# Side-chain recognition between a minibinder and a carbonic anhydrase

The target is a carbonic anhydrase from the Parcubacteria group, possibly a single domain of the full protein.

Target sequence: MAHHCSTLVLHCIDFRFGKTIKEYLEGKGLLGDADIVAVAGGAKNIADPKFPSDTEFLLRQIDTSKQLHDIHHVVLMNHTDCGAYGGRAAFPDAAAERARLCADLRKAALVIQTYNPRLEVSLSLAVIDGETVRIEEIE

The binding site is a surface of helices and neighbouring loops, on which nonpolar side chains lie among charged ones. It is addressed by a minibinder of 93 residues.

Starting binder sequence: NEEARKFKDNIEAALKKRGIEVSASFEPPPDFSKEEIKKLAESGDIKEALKFIRVKVVSNGKFDEEMQEVLGILAALLFRETGPFVLTIRVKN

Modelled complex:
């Protein structure tokens, strides 16, 4: 059994997205090749921390994955209707919600890459679309 | 301090990847005694400590406001290792 993996994936604990996230990671070849960190609010804890220690804890998890498993890539995933943001109702429309979620993903990536310039960061958004959930890759 | 040096090197490297050449330097903040610094470090009060961390950007043009916020977040983490400081970022032409 290999003791290295390529990637750490950071996403929210929200149970509604669990199956879709797992299927997405499987399609990317990451099941069995990624460390998983699930925390309430996901990347918000890095982009807009309530306490500096929230960010420190997550950066320490990334450091641990690099030290133990030699990761070089981090996937950040936020999702729509996130309770840590106050849910969909906290936004005037879906576009405003998406804009905030994506801005936080980009800011968290910048924090991570400034913290360790050798890490690559990819961004994704899990979106409730009617009765389904889909994953979008963000630029 | 070795943690401060690593932080400086990482900042310079990260900004270079964005096409921005900078020089980072740390300065002690004015007017704090050893006792004040020790008290702050022992309290664990990060919100109070943030009053004594400045990220100062010296640039001929606009510096990315988002990057300045990012540096503030990371500088707050460094405070726990070093105590109060001023971090000055000088953007090179």
């Amino acid at each position: 059994m290999a003791h290295h993996c390529s990637t750490l994936v950071l996403h929210c604990i929200d149970f509604r997205f669990g199956k879709t996230i797992k299927e997405y990671l499987e399609g990317k070849g990451l099941l069995g090749d990624a460390d998983i960190v699930a925390v309430a609010g996901g990347a918000k804890n890095i982009a807009d921390p309530k306490f500096p220690s929230d960010t420190e804890f997550l950066l320490r998890q990334i450091d641990t994955s690099k030290q133990l498993h030699d990761i070089h890539h981090v996937v950040l995933m936020n999702h729509t209707d996130c309770g840590a943001y106050g849910g969909r109702a906290a936004f005037p429309d879906a576009a405003a919600e998406r804009a905030r979620l994506c801005a936080d993903l980009r800011k968290a990536a910048l924090v991570i890459q400034t913290y360790n310039p050798r890490l690559e960061v990819s961004l994704s958004l899990a979106v409730i679309d009617g009765e389904t959930v889909r994953i979008e890759e963000i630029e | 301090n070795e943690e401060a040096r690593k932080f400086k090197d990482n900042i310079e490297a990260a900004l270079k990847k964005r096409g921005i050449e900078v020089s980072a330097s740390f300065e002690p903040p004015p007017d704090f005694s050893k006792e004040e610094i020790k008290k702050l470090a022992e309290s664990g009060d990060i919100k109070e400590a943030l009053k004594f961390i400045r990220v100062k950007v010296v640039s001929n043009g606009k510096f990315d406001e988002e990057m300045q916020e990012v540096l503030g977040i990371l500088a707050a983490l460094l405070f726990r290792e070093t105590g109060p400081f001023v971090l000055t970022i000088r953007v090179k032409n």

One part of the site runs from target Ile46 to Leu59 and includes Pro52 and Glu56. The other runs from target Lys107 to Arg118 and includes Leu110, Val111 and Pro117. In the starting complex, binder helix 4 spans both parts, helix 1 lies against target Pro117, and helix 3 touches target Pro52.

All structures here are computed, as is every verdict on whether a mutation strengthens, weakens or preserves binding; none is measured. Each step mutates the best binder so far, called the template.

## Step 1: I73V

The I73V variant is predicted to bind the target worse. Binder Ile73, in helix 4, only grazes target Ile46, Ala47, Thr55, Lys107 and Val111. With valine, the binder cannot be placed reliably, so there are no new contacts to compare. The extra carbon of isoleucine may help fill the space between the two parts of the site. Ile73 stays.

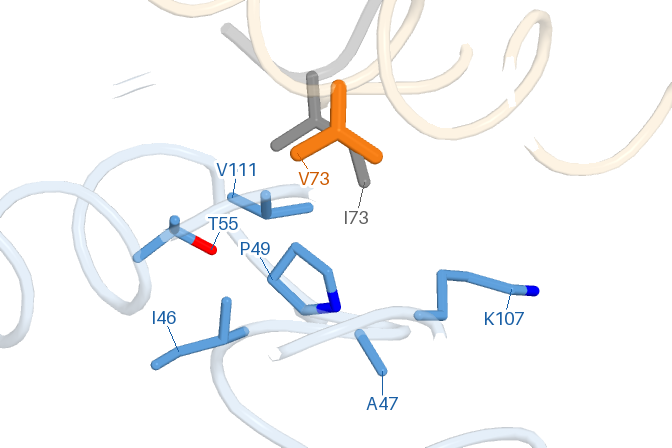
Binder mutation I73V, with the old side chain in gray, the new one in orange, and target residues including Ile46, Thr55 and Val111 in blue. Only one of the repeated predictions is pictured each time, with dashes for its possible hydrogen bonds; the description keeps to bonds found in a majority of the models.

## Step 2: R80Y

No effect on affinity is expected from R80Y. Arg80, in binder helix 4, forms a salt bridge with target Glu56, whereas tyrosine rests against target Pro52. A charge pair seems to be traded for ring packing of similar worth, and the template is unchanged.

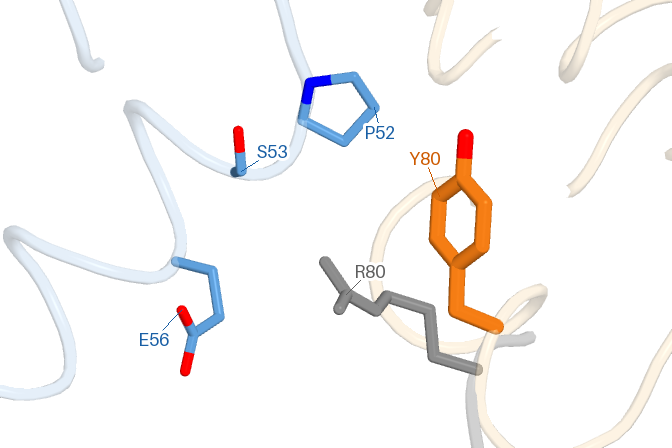
Binder mutation R80Y with target Pro52, Ser53 and Glu56.

## Step 3: A13E

As far as binding the target goes, A13E is predicted to be highly beneficial. Alanine and glutamate both lie against target Pro117 from binder helix 1, and elsewhere binder Glu69 gains packing against target Lys107. Attraction to the nearby, positively charged target Arg118 is a plausible reason for the gain, although this model shows no salt bridge to it. A13E enters the template.

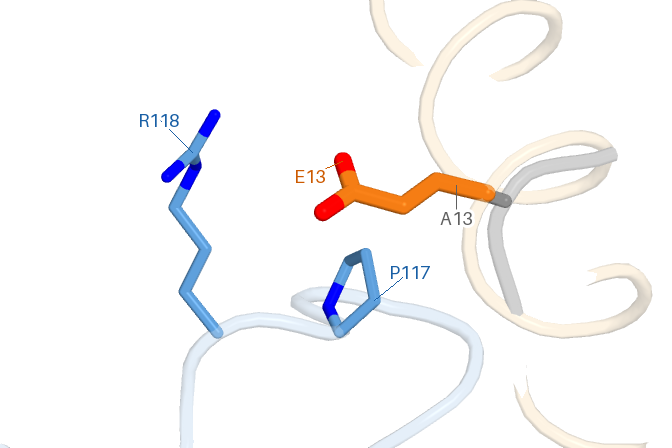
Binder mutation A13E with target Pro117 and Arg118.

## Step 4: I46M

Once I46M is made, the binder is expected to grip the target more tightly than the template does. In the current template, Ile46 of binder helix 3 makes no consistent contact. Methionine lies against target Pro49 and Pro52, and its backbone hydrogen-bonds to that of target Lys50. Binder Ile73 also gains contact with target Pro49, and binder Leu77 with target Thr55. The flexible, unbranched chain probably lets this region settle against the target loop. I46M is carried forward.

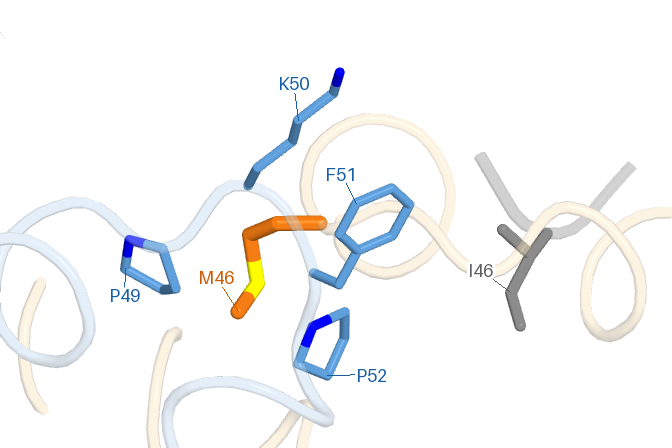
Binder mutation I46M, with the old binder superposed on the new pose, beside target Pro49, Lys50, Phe51 and Pro52.

## Step 5: E66L

Applied to this binder, E66L is predicted to be beneficial for binding. Glu66, in binder helix 4, touches target Leu110, while leucine touches both Leu110 and target Lys107. Lysine has a long hydrocarbon stem beneath its charge, so these two residues may offer a patch better suited to a nonpolar partner. The template takes E66L.

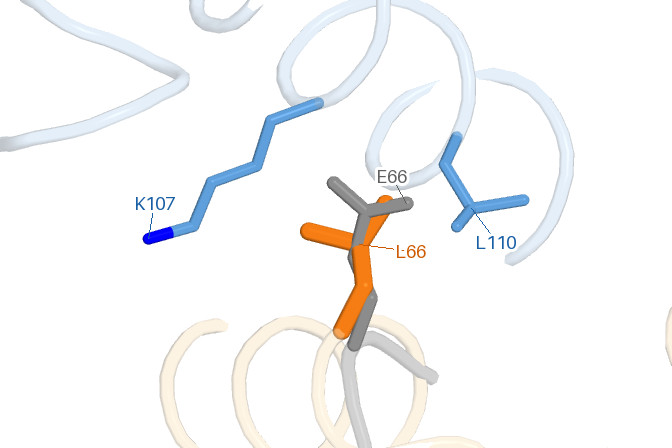
Binder mutation E66L with target Lys107 and Leu110.

## Step 6: P84E

For the P84E variant, the modelled interface binds far worse. Neither residue at this binder loop position makes lasting contact with the target, so contacts do not explain the loss. Proline restricts the backbone and may help maintain the binder's shape. Pro84 is retained.

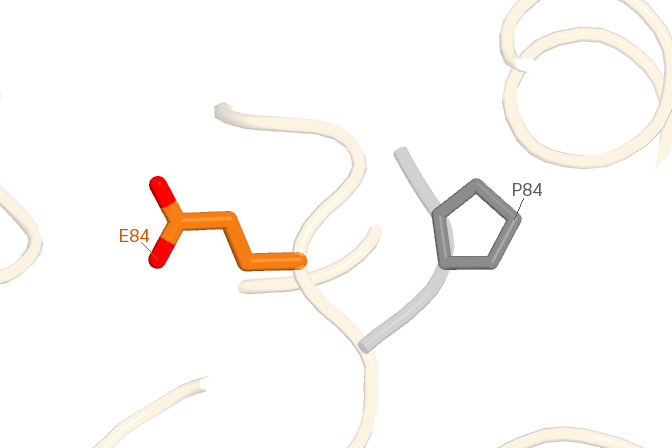
Binder mutation P84E, with the old binder superposed on the new pose and no target residue near enough to draw.

## Step 7: M67Q

The M67Q variant is predicted to bind the target worse. Met67, in binder helix 4, only brushes target Leu110 and Thr114, whereas glutamine packs against the former and hydrogen-bonds to the latter. The added contacts do not account for the result. Possibly the new bond fails to repay the cost of stripping water from the amide. The template keeps Met67.

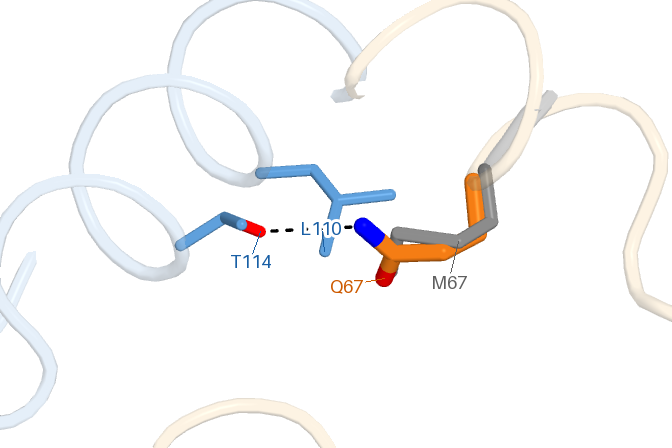
Binder mutation M67Q with target Leu110 and Thr114.

## Step 8: L77Q

The computed effect of L77Q on affinity is strongly beneficial. Leu77, in binder helix 4, contacts target Pro52, Thr55 and Glu56. Glutamine keeps the last two and exchanges Pro52 for target Leu59. Meanwhile, binder Met46 gains packing against target Lys50 and Phe51, and binder Ala49 against target Pro52. A long side chain with a polar tip may suit these partly polar surroundings while letting helix 3 seat more fully. L77Q joins the template.

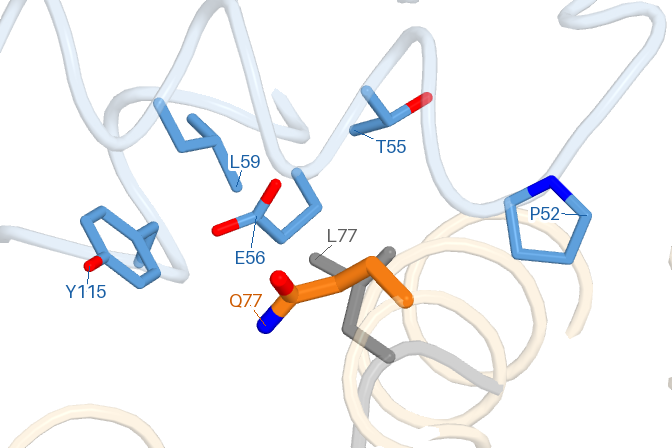
Binder mutation L77Q with target Pro52, Thr55, Glu56, Leu59 and Tyr115.

## Step 9: G44E

As far as predicted binding goes, G44E is detrimental. Gly44, in a binder loop, skims target Phe51 and Pro52, and glutamate adds only a glancing contact with target Ser53. Nearby, binder Asp45, Met46 and Ala49 lose their packing against target Phe51, Lys50 and Pro52, respectively. Glycine may permit a backbone turn that positions these neighbours, and it stays.

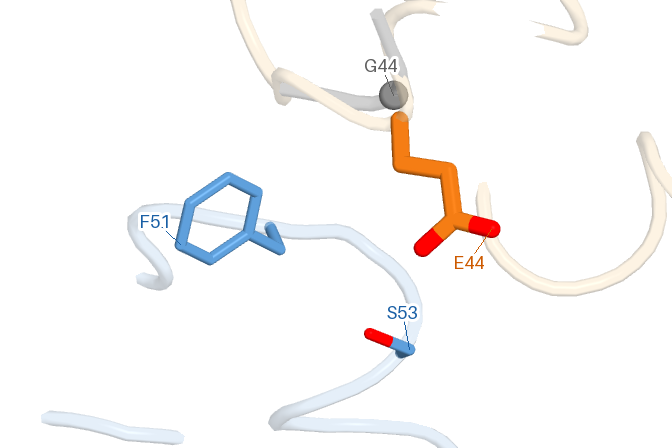
Binder mutation G44E with target Phe51 and Ser53.

## Step 10: K38E

Once K38E is made, the binder is expected to hold the target about as tightly as the template does. Neither side chain engages the target from this position in binder helix 2, which probably explains why a charge reversal is tolerated. The mutation is not adopted.

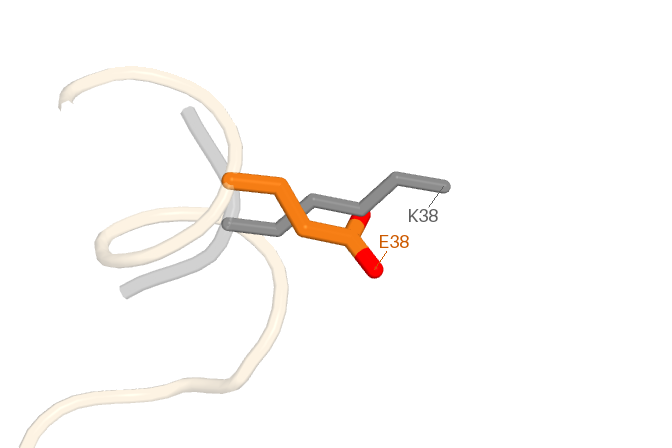
Binder mutation K38E, with no target residue near enough to draw.

## Step 11: F85A

Applied to this binder, F85A is predicted to be neutral for binding. Position 85, in binder strand 3, has no persistent target contact with or without its aromatic ring, so the ring appears dispensable for recognition. The template remains as it is.

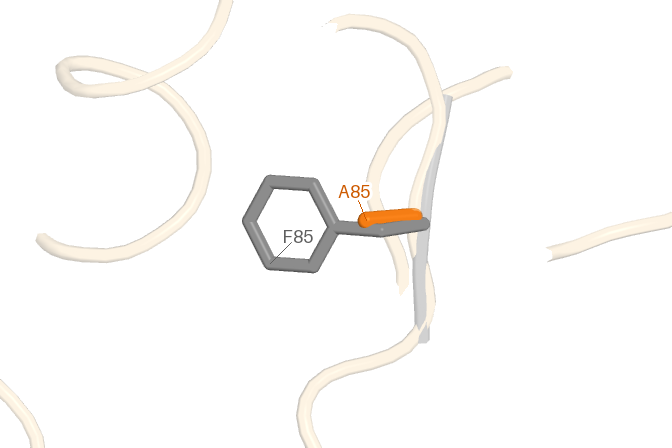
Binder mutation F85A, with no target residue within drawing range.

## Step 12: R18K

For the R18K variant, the interface is predicted to bind far worse. Both side chains reach target Leu110 from binder helix 1, but elsewhere binder Met46 loses packing against target Lys50 and Phe51, as does binder Glu69 against target Lys107. Since the charge is preserved, arginine's broad guanidinium group may matter for holding the overall pose. Arg18 is kept.

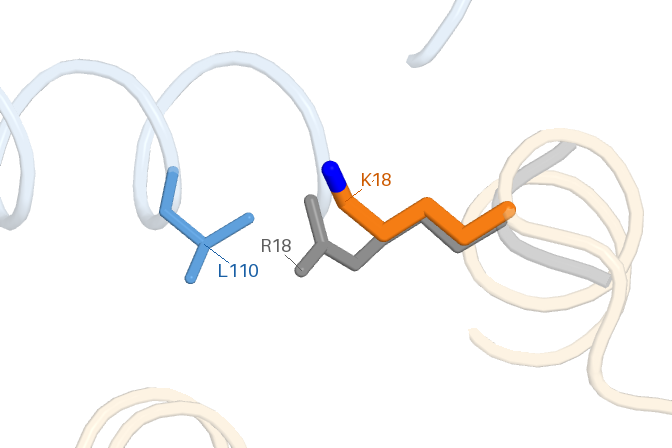
Binder mutation R18K with target Leu110.

## Step 13: E13Q

The E13Q variant is computed to bind the target worse. In the current template, binder Glu13 rests on target Pro117 and forms a salt bridge with target Arg118. Glutamine retains only the proline contact, and binder Gln77 loses contact with target Thr55 and Leu59. Because glutamine is close to glutamate in size, the result points to the value of the charge. Glu13 stays.

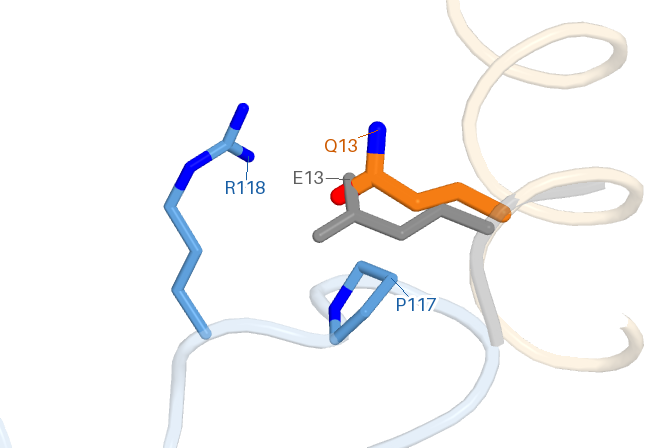
Binder mutation E13Q with target Pro117 and Arg118.

## Step 14: Q77N

The expected effect of Q77N on affinity is severely detrimental. Binder Gln77 reaches target Thr55, Glu56 and Leu59, but asparagine, one methylene shorter, reaches only Glu56. Binder Ala49 also parts from target Pro52. An amide alone is apparently insufficient without the length to place it, and the template keeps Gln77.

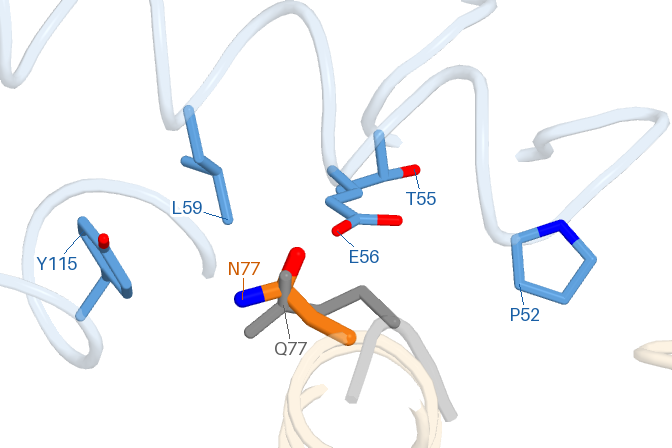
Binder mutation Q77N with target Pro52, Thr55, Glu56, Leu59 and Tyr115.

## Step 15: L74M

As far as binding the target goes, L74M is predicted to be highly detrimental. Leu74, in binder helix 4, nestles against target Val111, Thr114 and Tyr115. Methionine gives up Val111, and binder Gln77 loses target Thr55. Both side chains are nonpolar, so leucine's branched shape probably makes the difference. Leu74 is retained.

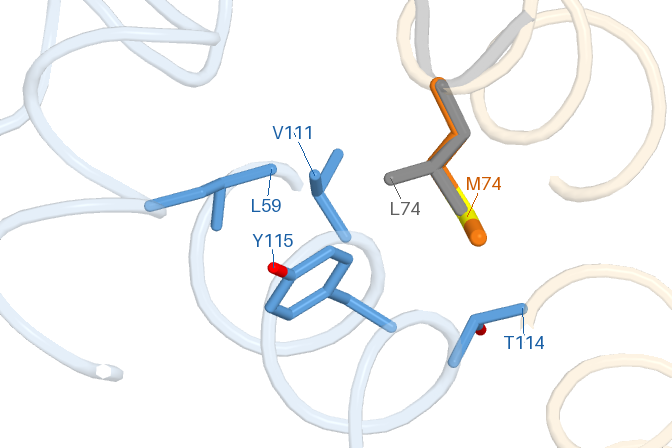
Binder mutation L74M with target Leu59, Val111, Thr114 and Tyr115.

## Step 16: E13D

Once E13D is made, the binder is expected to grip the target more loosely than the template does. Aspartate still touches target Pro117 but lacks glutamate's salt bridge to target Arg118, and binder Gln77 again loses target Thr55 and Leu59. Taken with E13Q, this suggests that the position needs both negative charge and reach. The template is unchanged.

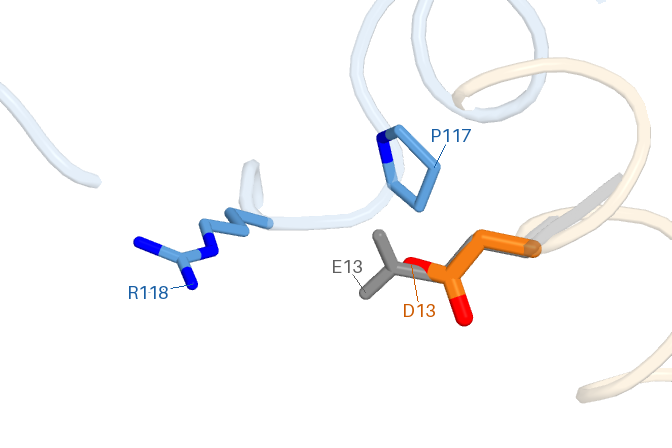
Binder mutation E13D with target Pro117 and Arg118.

## Step 17: V70N

Applied to this binder, V70N is predicted to be very damaging to binding. Val70, in binder helix 4, sits against target Leu110 and Val111, whereas the asparagine variant yields no trustworthy model of the complex. Burying a polar amide against these hydrocarbon side chains is probably costly. Val70 stays.

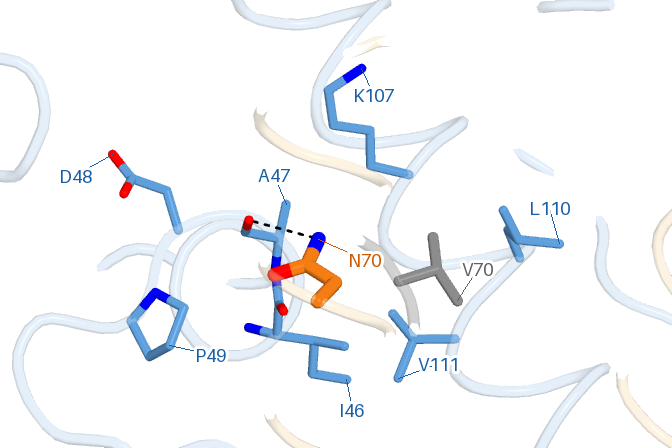
Binder mutation V70N with target residues including Lys107, Leu110 and Val111.

## The resulting design

The best design is the template reached in step 8, A13E/I46M/E66L/L77Q. It is predicted to bind far better than the starting binder, and its interface is modelled with confidence.

Final binder sequence: NEEARKFKDNIEEALKKRGIEVSASFEPPPDFSKEEIKKLAESGDMKEALKFIRVKVVSNGKFDELMQEVLGILAAQLFRETGPFVLTIRVKN

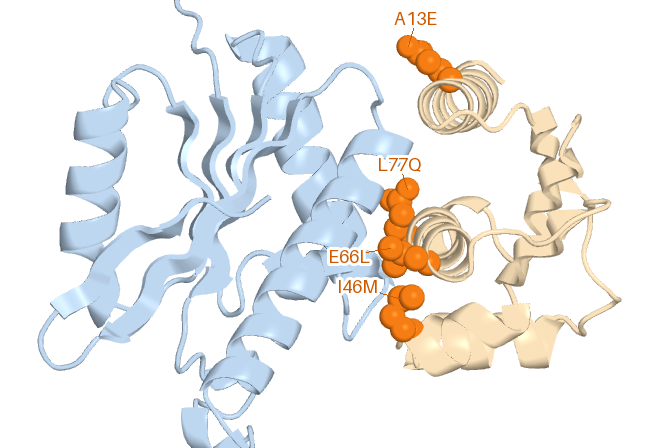
The whole final complex, with the target in pale blue, the binder in pale orange, and side chains that differ from the start as orange spheres.

## What this target wants from a binder

The predictions favor a nonpolar face on binder helix 4, where Leu66, Met67, Val70, Ile73 and Leu74 cover the target surface around Leu110 and Val111. Further along, they favor the length and polar tip of glutamine at binder position 77, against target Thr55, Glu56 and Leu59.

On one flank, the preferred binder has glutamate at position 13, reaching target Arg118, and arginine at position 18, against target Leu110. Binder Asn10 and Lys17 hydrogen-bond to the target backbone there, though neither is varied. On the other flank, methionine at binder position 46 follows the target loop from Pro49 to Pro52.

The predictions disfavor shortening binder Glu13, Ile73 or Gln77, neutralizing Glu13, and placing amides at positions 67 or 70. They also disfavor the seemingly conservative R18K and L74M, and glutamate in place of binder Gly44 or Pro84, even though these loop residues make little or no contact with the target.